The target is a lipocalin family protein from Flavobacteriaceae.

Target sequence: MKKLVAIVSIIAFTIGCSESEDNLEVTQENLVGNWKLIQAYNDPGDGSGDFEPVQDGYRFTLNEDGTFTSERLIECATGTYTIEDNTKLVFNYDCDNFTEVYIDIIRFSGNDLITSPREPFACIEGCSKKFSKNGLFF

Starting nanobody, numbered sequentially rather than by an antibody scheme: QVQLVETGGGLVQPGGSLRLSCTASGFTFRIYAMTWYRQAPGKQRELVAVIEDHPPSTNYTDSVRGRFTISRDNTKNMVYLQMNSLKPEDTAVYYCNVEGSRSWGQGTQVTVSS

Co-folded model of the target and the binder:
Amino acid sequence: MKKLVAIVSIIAFTIGCSESEDNLEVTQENLVGNWKLIQAYNDPGDGSGDFEPVQDGYRFTLNEDGTFTSERLIECATGTYTIEDNTKLVFNYDCDNFTEVYIDIIRFSGNDLITSPREPFACIEGCSKKFSKNGLFF
Amino acid sequence: QVQLVETGGGLVQPGGSLRLSCTASGFTFRIYAMTWYRQAPGKQRELVAVIEDHPPSTNYTDSVRGRFTISRDNTKNMVYLQMNSLKPEDTAVYYCNVEGSRSWGQGTQVTVSS
């Protein structure tokens, strides 16, 4: 159960860390917002991989109306998204002269979104990305 | 304009190695993922490998994992594909690209002959 906390500055000091221990459910409500790539999983092929920080990670935004924007691709930044089977995030890119579908397998780690590409570039392991929700509705 | 030039293909025996190179221009190279694809006669172009730069992250199609290594040099705007333990089924034209681009180079032919 999510709690909206009217933040008094002192309460924010003490509470913020303990409320992130449960993984969010994969729902549109939890996915809507601004996401920034903060870490990427790097595995040299021997199972010794781990998430590593990303400098200048790209952002994407999922809107309540089912549209998205994203900085990921060189030639197209917009389209519509759907959530399938509570496990897949489907990006339907739709720009002039560019229409592509990218599918990620997704899960939450606490409040962070973990994605693993499924289409068009599938990977089995060692390619996951971690996104933090940027509260800058702002 | 995205421009891509692939080199380094050739004829090699099974078990041999080749190193492919790709020179990229016309875009800010370092901020995008780069890919290698291959296309065998009569087949659709298929993903071989992808590399990202923040932090370095690589991925491969199953049939090449452990044999091929993708790498990049952001100072030279180059992408490489080191291909080891080559098999006849690796015979194809190899293409590099930038993720999300519809522009393609001429590719480079790799032939693995038993």
């Amino acid at each position: 159960m999510k709690k909206l906390v009217a933040i008094v500055s002192i309460i924010a000091f003490t509470i913020g860390c303990s409320e992130s221990e449960d993984n969010l459910e994969v729902t549109q409500e939890n996915l809507v917002g601004n996401w920034k790539l903060i870490q990427a999983y790097n595995d040299p092929g021997d199972g010794s991989g781990d998430f590593e920080p990303v400098q200048d990670g790209y952002r994407f935004t999922l809107n309540e109306d089912g549209t998205f924007t994203s900085e990921r691709l060189i030639e197209c930044a917009t389209g519509t998204y759907t959530i399938e089977d509570n496990t897949k995030l489907v990006f339907n890119y739709d720009c002039d002269n560019f229409t592509e579908v990218y599918i990620d397998i997704i899960r939450f780690s606490g409040n962070d979104l973990i994605t693993s590409p499924r289409e068009p570039f599938a990977c089995i392991e060692g390619c996951s990305k971690k996104f933090s929700k940027n509260g800058l509705f702002f | 304009q995205v421009q891509l030039v692939e080199t380094g293909g050739g004829l090699v025996q099974p078990g041999g190695s080749l190193r492919l190179s790709c020179t990229a221009s016309g875009f800010t190279f370092r901020i995008y993922a780069m890919t290698w694809y291959r296309q065998a006669p009569g087949k659709q172009r298929e993903l071989v490998a992808v590399i990202e730069d923040h932090p370095p992250s690589t991925n491969y199609t199953d049939s090449v994992r452990g044999r091929f290594t993708i790498s990049r040099d952001n100072t030279k705007n180059m992408v490489y594909l080191q291909m080891n333990s080559l098999k006849p089924e690796d015979t194809a034209v190899y293409y590099c690209n930038v993720e999300g681009s519809r522009s393609w180079g001429q590719g480079t032919q790799v032939t693995v002959s038993s």

All structures and binding changes here are computed predictions, not measurements.

## Gly100→Tyr and Ser101→Asp

With Gly100→Tyr and Ser101→Asp in CDR3, the variant is predicted to bind far more weakly than the starting design, which remains the baseline. Both original residues lightly touch target Ile74 and Glu75, and Gly100 also grazes target Leu73, Phe98 and Tyr102. The variant has no reliable pose. A ring may not fit where glycine sits, and aspartate may repel target Glu75, but the two effects cannot be separated.

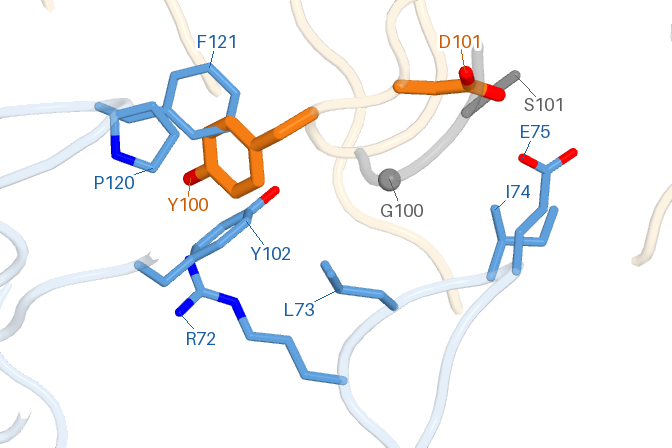
Gly100→Tyr and Ser101→Asp overlaid on the baseline pose near target Leu73, Ile74 and Glu75, with old side chains gray, new ones orange and target residues blue. These views use one predicted model apiece and draw its polar contacts as dashes; only those that persist from model to model count as bonds in the text.

## Phe27→Leu and Ser101→His

Against the baseline, Phe27→Leu with Ser101→His likely loses heavily on predicted binding, and neither is kept. In CDR1, Phe27 rests against target Ile74, which the binder's Ser101 also brushes. The variant cannot be placed with confidence. Leucine may cover that hydrophobic side chain less well than the ring does, or histidine may crowd the site.

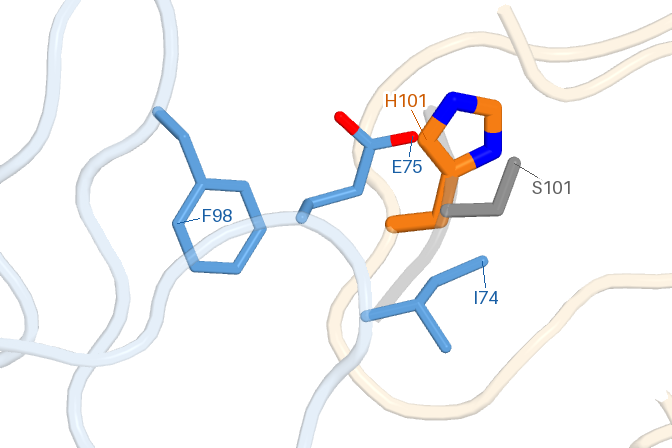
Ser101→His beside target Ile74, Glu75 and Phe98.

## His54→Phe and Arg102→Ser

In the variant with His54→Phe in CDR2 and Arg102→Ser in CDR3, modelled binding is stronger than in the baseline. His54 lies against target Val54, whereas phenylalanine meets target Leu37 and Tyr58, suitable partners for a nonpolar ring. Ser102 gives up arginine's packing against target Phe98, but keeps the backbone hydrogen bond to target Glu75 and adds one from its hydroxyl.

Elsewhere, the binder's Asn59 gains packing with target Phe121, and its Glu99 gains packing and a hydrogen bond with target Tyr102. Either replacement could be responsible, and both enter the baseline.

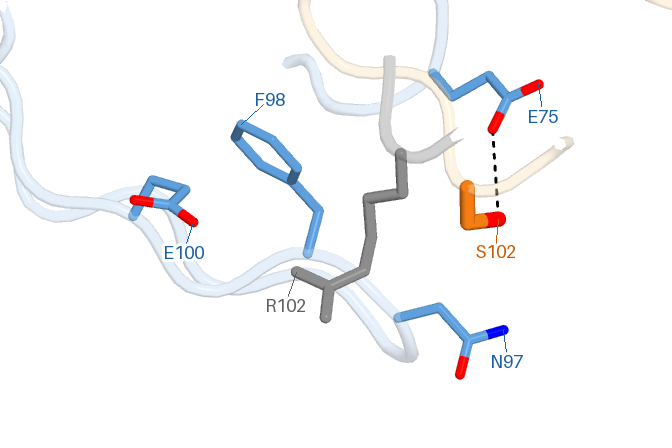
Arg102→Ser near target Glu75, Asn97 and Phe98.

## Phe54→Tyr and Val98→Leu

Phe54→Tyr and Val98→Leu give a nanobody predicted to bind far more loosely than the baseline, so both are dropped. Phe54 contacts target Leu37 and Tyr58, and Val98 in CDR3 sits against target Ile74. No dependable pose emerges to show what becomes of these contacts. The changes are chemically modest, but the added hydroxyl or the longer leucine could upset a close fit.

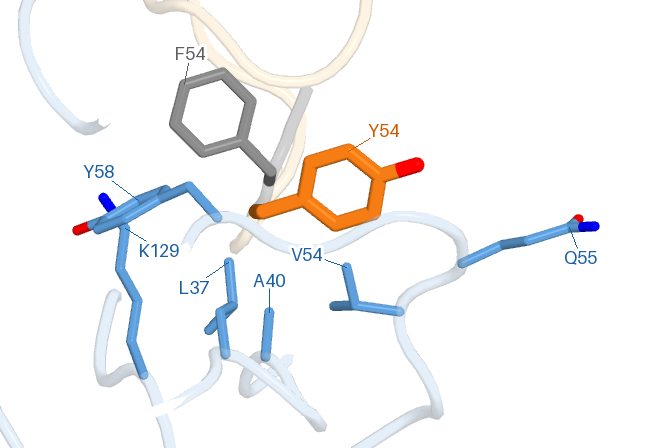
Phe54→Tyr near target Leu37, Val54 and Tyr58.

## Asn59→Tyr and Gly100→Met

Compared with the baseline, the Asn59→Tyr and Gly100→Met variant is expected to bind much more weakly, and it is set aside. Asn59 in CDR2 lies against target Phe121 and hydrogen bonds to the backbone of target Ala122, while Gly100 skims the target loop from Leu73 to Cys76. The variant's position on the target is uncertain. Both replacements add bulk, and this second setback involving Gly100 suggests little room there.

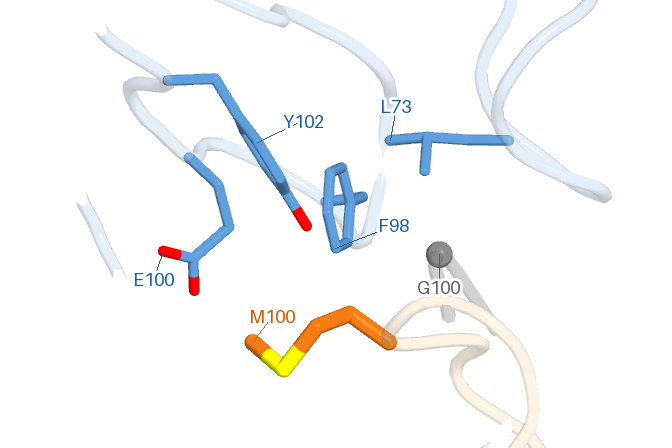
Gly100→Met overlaid on the baseline pose, with target Leu73, Phe98 and Tyr102.

## Phe54→Asp and Glu99→Val

Phe54→Asp with Glu99→Val likely loses to the baseline on computed binding, and is not carried forward. Asp54 touches target Val54 in place of target Leu37 and Tyr58. In CDR3, Val99 retains the packing with target Leu73 and the main-chain hydrogen bond with target Ile74. It loses glutamate's salt bridge to target Arg72, along with the packing and hydrogen bond to target Tyr102. Valine's short, uncharged side chain is a plausible cause, though Asp54 may contribute.

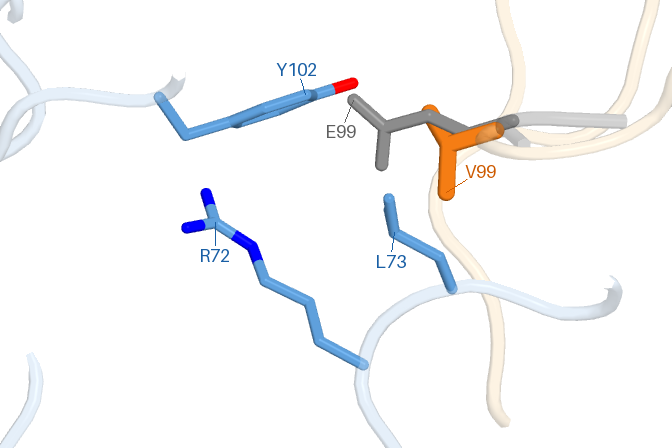
Glu99→Val among target Arg72, Leu73 and Tyr102.

## Asn59→Val and Glu99→Tyr

With Asn59→Val and Glu99→Tyr, the predicted hold on the target is far weaker than in the baseline, which stays unchanged. The variant has no trustworthy pose, so only the old contacts offer clues. Valine lacks the amide that bonds to the backbone of target Ala122, and tyrosine cannot replace the salt bridge with target Arg72.

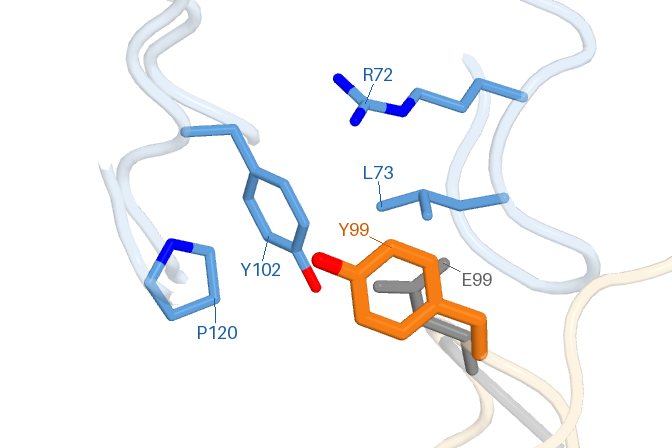
Glu99→Tyr with target Arg72, Leu73, Tyr102 and Pro120.

## Ile31→Leu and Phe54→Gly

The replacements here are Ile31→Leu in CDR1 and Phe54→Gly, and the result is modelled as a tighter binder than the baseline. Ile31 has no lasting target contact, and Leu31 only brushes target Asp56. Gly54 gives up the packing against target Leu37 and Tyr58, while the neighbouring binder Pro55 gains contact with target Glu52.

These contacts do not readily explain the gain. Glycine may let CDR2 settle differently, and the ring at position 54 appears dispensable. Both replacements join the baseline.

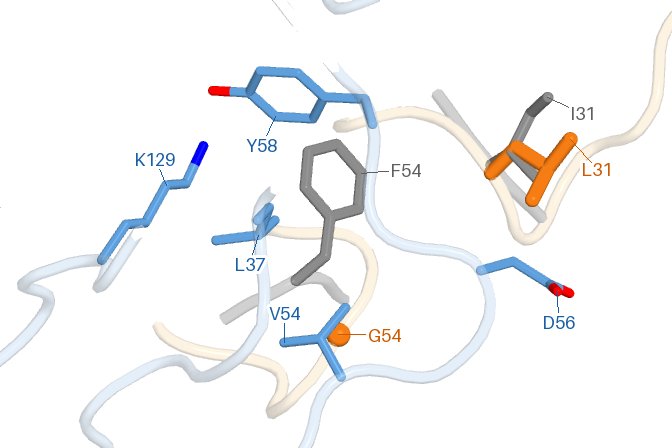
Phe54→Gly and Ile31→Leu near target Leu37, Val54, Asp56 and Tyr58.

## Glu52→Gln and Ser101→His

Set beside the baseline, the Glu52→Gln and Ser101→His variant is predicted to bind more weakly, and is not kept. The binder's Glu52, in CDR2, forms a salt bridge with target Lys129, which neutral glutamine only grazes. His101 keeps serine's hydrogen bond and packing with target Glu75.

The binder's Asp53 picks up a bridge to target Lys129, and its Val2 and Tyr32 gain contact with target Ile74 and Leu73 respectively, but its Thr61 leaves target Phe121. The lost charge may be the main cost, although histidine's effect is not isolated.

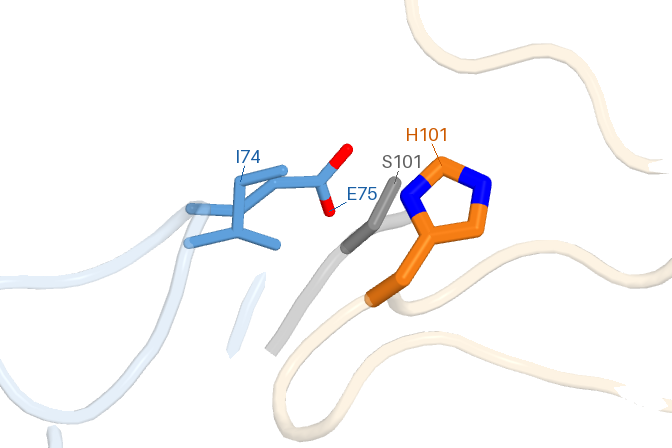
Ser101→His next to target Ile74 and Glu75.

## Gly100→Asp and Ser103→Asn

Against the baseline, Gly100→Asp with Ser103→Asn likely loses by a wide margin on modelled binding, and both are discarded. In CDR3, Ser103 lightly touches target Glu75, and Gly100 lies close to target Leu73, Ile74, Glu75 and Phe98. No convincing pose is found for the variant. Aromatic, flexible and acidic replacements of Gly100 have now all accompanied large losses. This points to a need for glycine's small size or backbone freedom, though each came with another change.

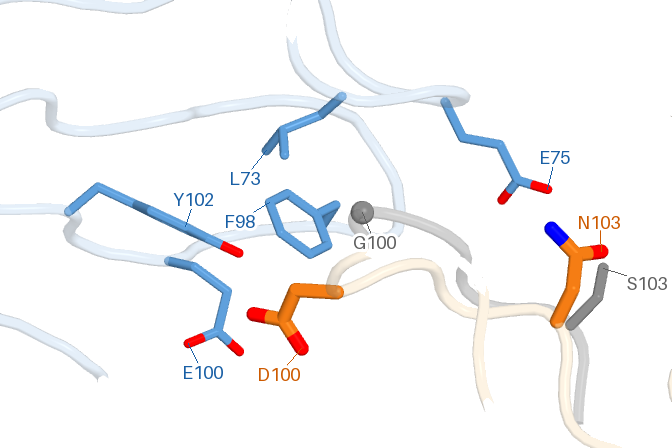
Gly100→Asp and Ser103→Asn overlaid on the baseline pose, with target Leu73, Glu75, Phe98 and Glu100.

## Gly54→Leu and Glu99→Leu

In the Gly54→Leu and Glu99→Leu variant, computed binding is weaker than in the baseline, which stands. Leu54 gains contact with target Val54. Leu99 still lies against target Leu73 and Tyr102, but loses the salt bridge to target Arg72 and the main-chain bond to target Ile74.

The binder's Pro55 shifts from target Asn42 and Glu52 to Cys127 and Lys129, its Tyr32 meets target Arg72, and its Thr61 loses target Phe121. Together with the valine and tyrosine variants, this suggests that packing alone cannot substitute for glutamate at position 99.

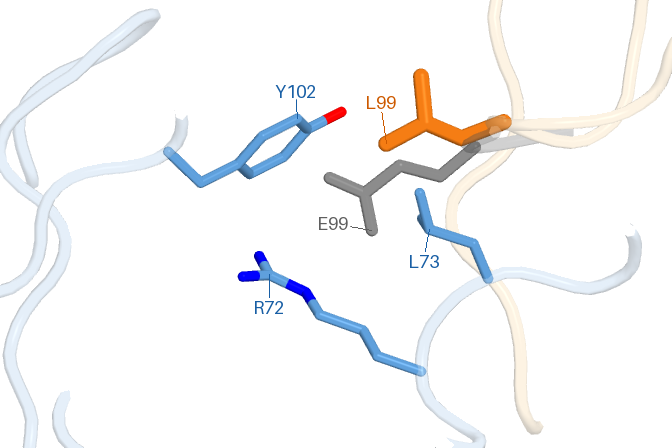
Glu99→Leu among target Arg72, Leu73 and Tyr102.

## Ser57→Thr and Ser102→Asn

Ser57→Thr and Ser102→Asn yield a nanobody predicted to bind more tightly than the baseline. In CDR2, Ser57 only skims target Asn42 and Cys127, whereas threonine, with its extra methyl group, packs against that cysteine. The binder's Asn59 also gains contact with target Cys123. Asn102 loses serine's side-chain hydrogen bond to target Glu75 but retains the backbone one. Closer packing around the cysteines may explain the gain, and both replacements pass into the baseline.

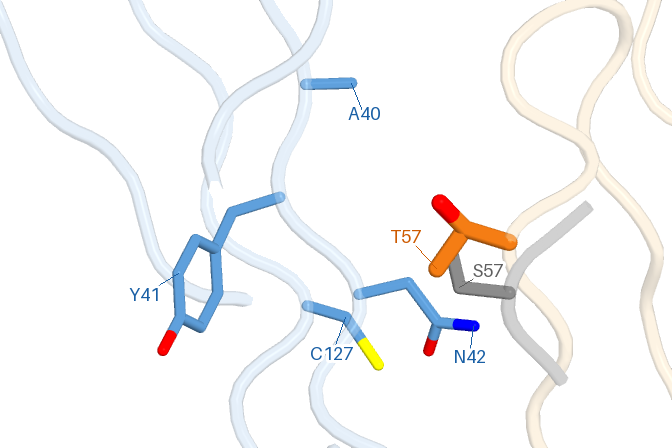
Ser57→Thr near target Ala40, Tyr41, Asn42 and Cys127.

## Tyr32→Val and Thr58→Pro

The Tyr32→Val and Thr58→Pro variant is expected to bind far more weakly than the baseline, and is dropped. Tyr32 in CDR1 spreads across target Arg72, Leu73 and Ile74, while Thr58 in CDR2 just reaches target Cys127. The variant cannot be reliably positioned. Valine is probably too short to cover the same surface, and proline could distort the CDR2 backbone.

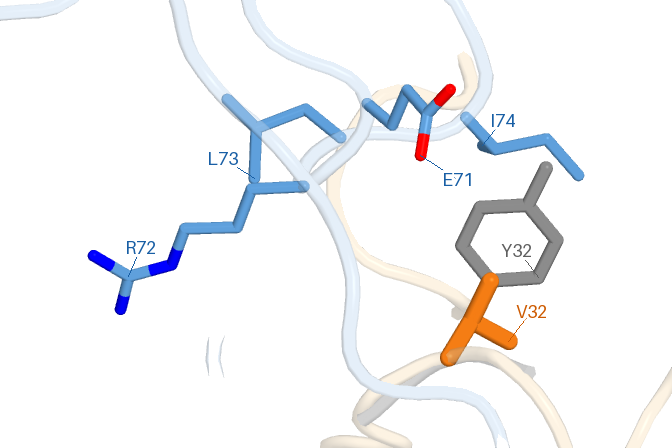
Tyr32→Val overlaid on the baseline pose, with target Glu71, Arg72, Leu73 and Ile74.

## Val50→Trp and Thr57→Ser

Val50→Trp with Thr57→Ser, both in CDR2, likely falls behind the baseline on predicted binding, and neither is adopted. Tryptophan contacts target Phe121, as valine already does. Serine reduces the packing with target Cys127 to a light touch there and at target Cys123 and Gly126.

The binder's Asn59 and Thr61 lose target Cys123 and Phe121 respectively, though its Asn102 gains a hydrogen bond to the backbone of target Asn97. This fits a useful role for threonine's methyl group, but tryptophan's bulk could also be responsible.

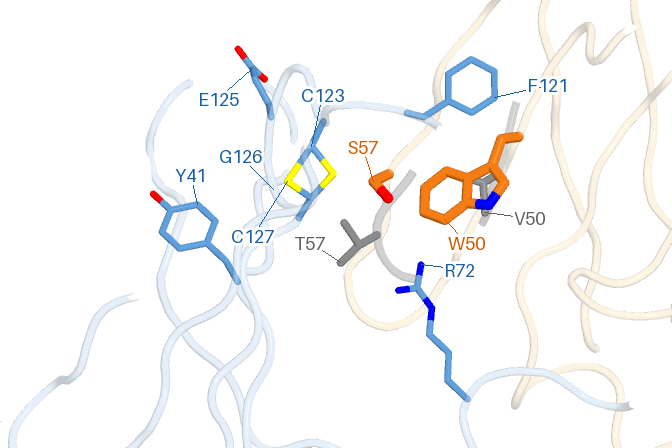
Thr57→Ser and Val50→Trp near target Phe121, Cys123, Gly126 and Cys127.

## Val50→Ile and Ser101→Leu

With Val50→Ile and Ser101→Leu, modelled binding is weaker than in the baseline, which is retained. Ile50 preserves the contact with target Phe121. Leu101 still lies against target Glu75 but cannot make serine's hydrogen bond to it. The binder's Asn102 also loses its backbone bond to that glutamate while gaining a bond to the backbone of target Asn97, and its Asn59 loses target Cys123. Depriving the carboxylate of polar partners is a plausible cost, though Ile50 may share the blame.

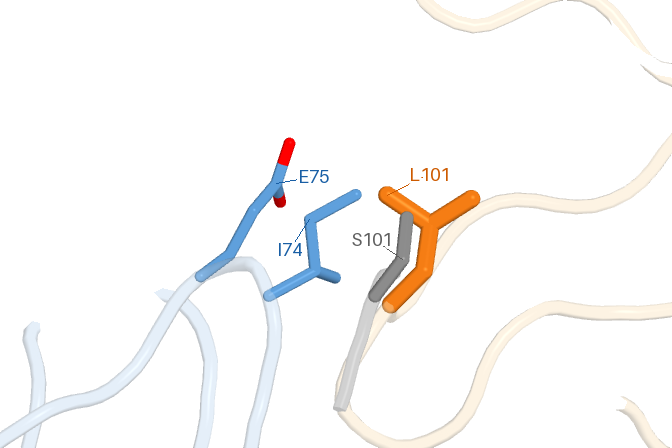
Ser101→Leu beside target Ile74 and Glu75.

## The resulting design

The best design overall comes from the Ser57→Thr and Ser102→Asn variant. It differs from the start by Ile31→Leu, His54→Gly, Ser57→Thr and Arg102→Asn, and is predicted to bind far better, with a confidently modelled interface.

Final sequence: QVQLVETGGGLVQPGGSLRLSCTASGFTFRLYAMTWYRQAPGKQRELVAVIEDGPPTTNYTDSVRGRFTISRDNTKNMVYLQMNSLKPEDTAVYYCNVEGSNSWGQGTQVTVSS

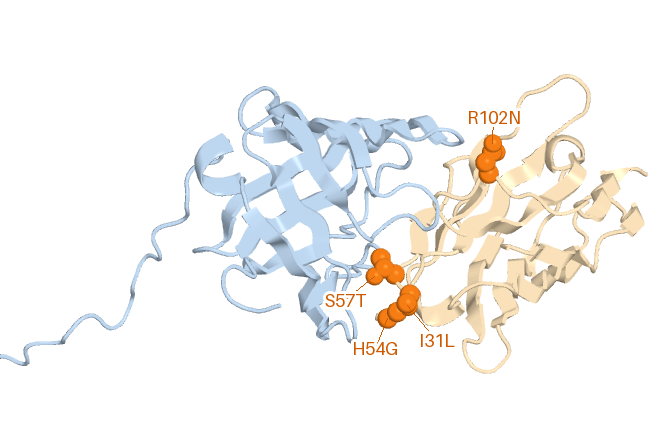
The whole final complex, with the target pale blue, the binder pale orange and side chains that differ from the start as orange spheres.

## What the target wants

Because replacements came in pairs, preferences at single positions are inferences. Along the target loop from Arg72 to Glu75, the predictions favor a close fit with matched chemistry. The binder's aromatic Phe27 and Tyr32 and compact Val98 cover target Ile74. Its Glu99 supplies a negative charge for target Arg72 and a hydrogen bond for target Tyr102. Small polar residues at binder positions 101 to 103 hydrogen bond to target Glu75, with position 102 using its backbone.

Around target Phe121, the favored arrangement has the binder's Leu47, Val50, Asn59 and Thr61 packing against the ring, with Asn59 also bonding to the target backbone. Nearby, the predictions favor threonine at binder position 57 against target Cys127, and glutamate at 52 opposite target Lys129. The binder's Arg30 pairs with target Asp56 and its Pro55 rests on target Ala40, though neither was varied. Binder position 54 needs no side-chain contact.

The predictions argue against giving the binder's Gly100 a side chain, removing the charge from its Glu52 or Glu99, shrinking its CDR1 aromatics, replacing its Asn59, or adding bulk at its positions 50, 98 and 101.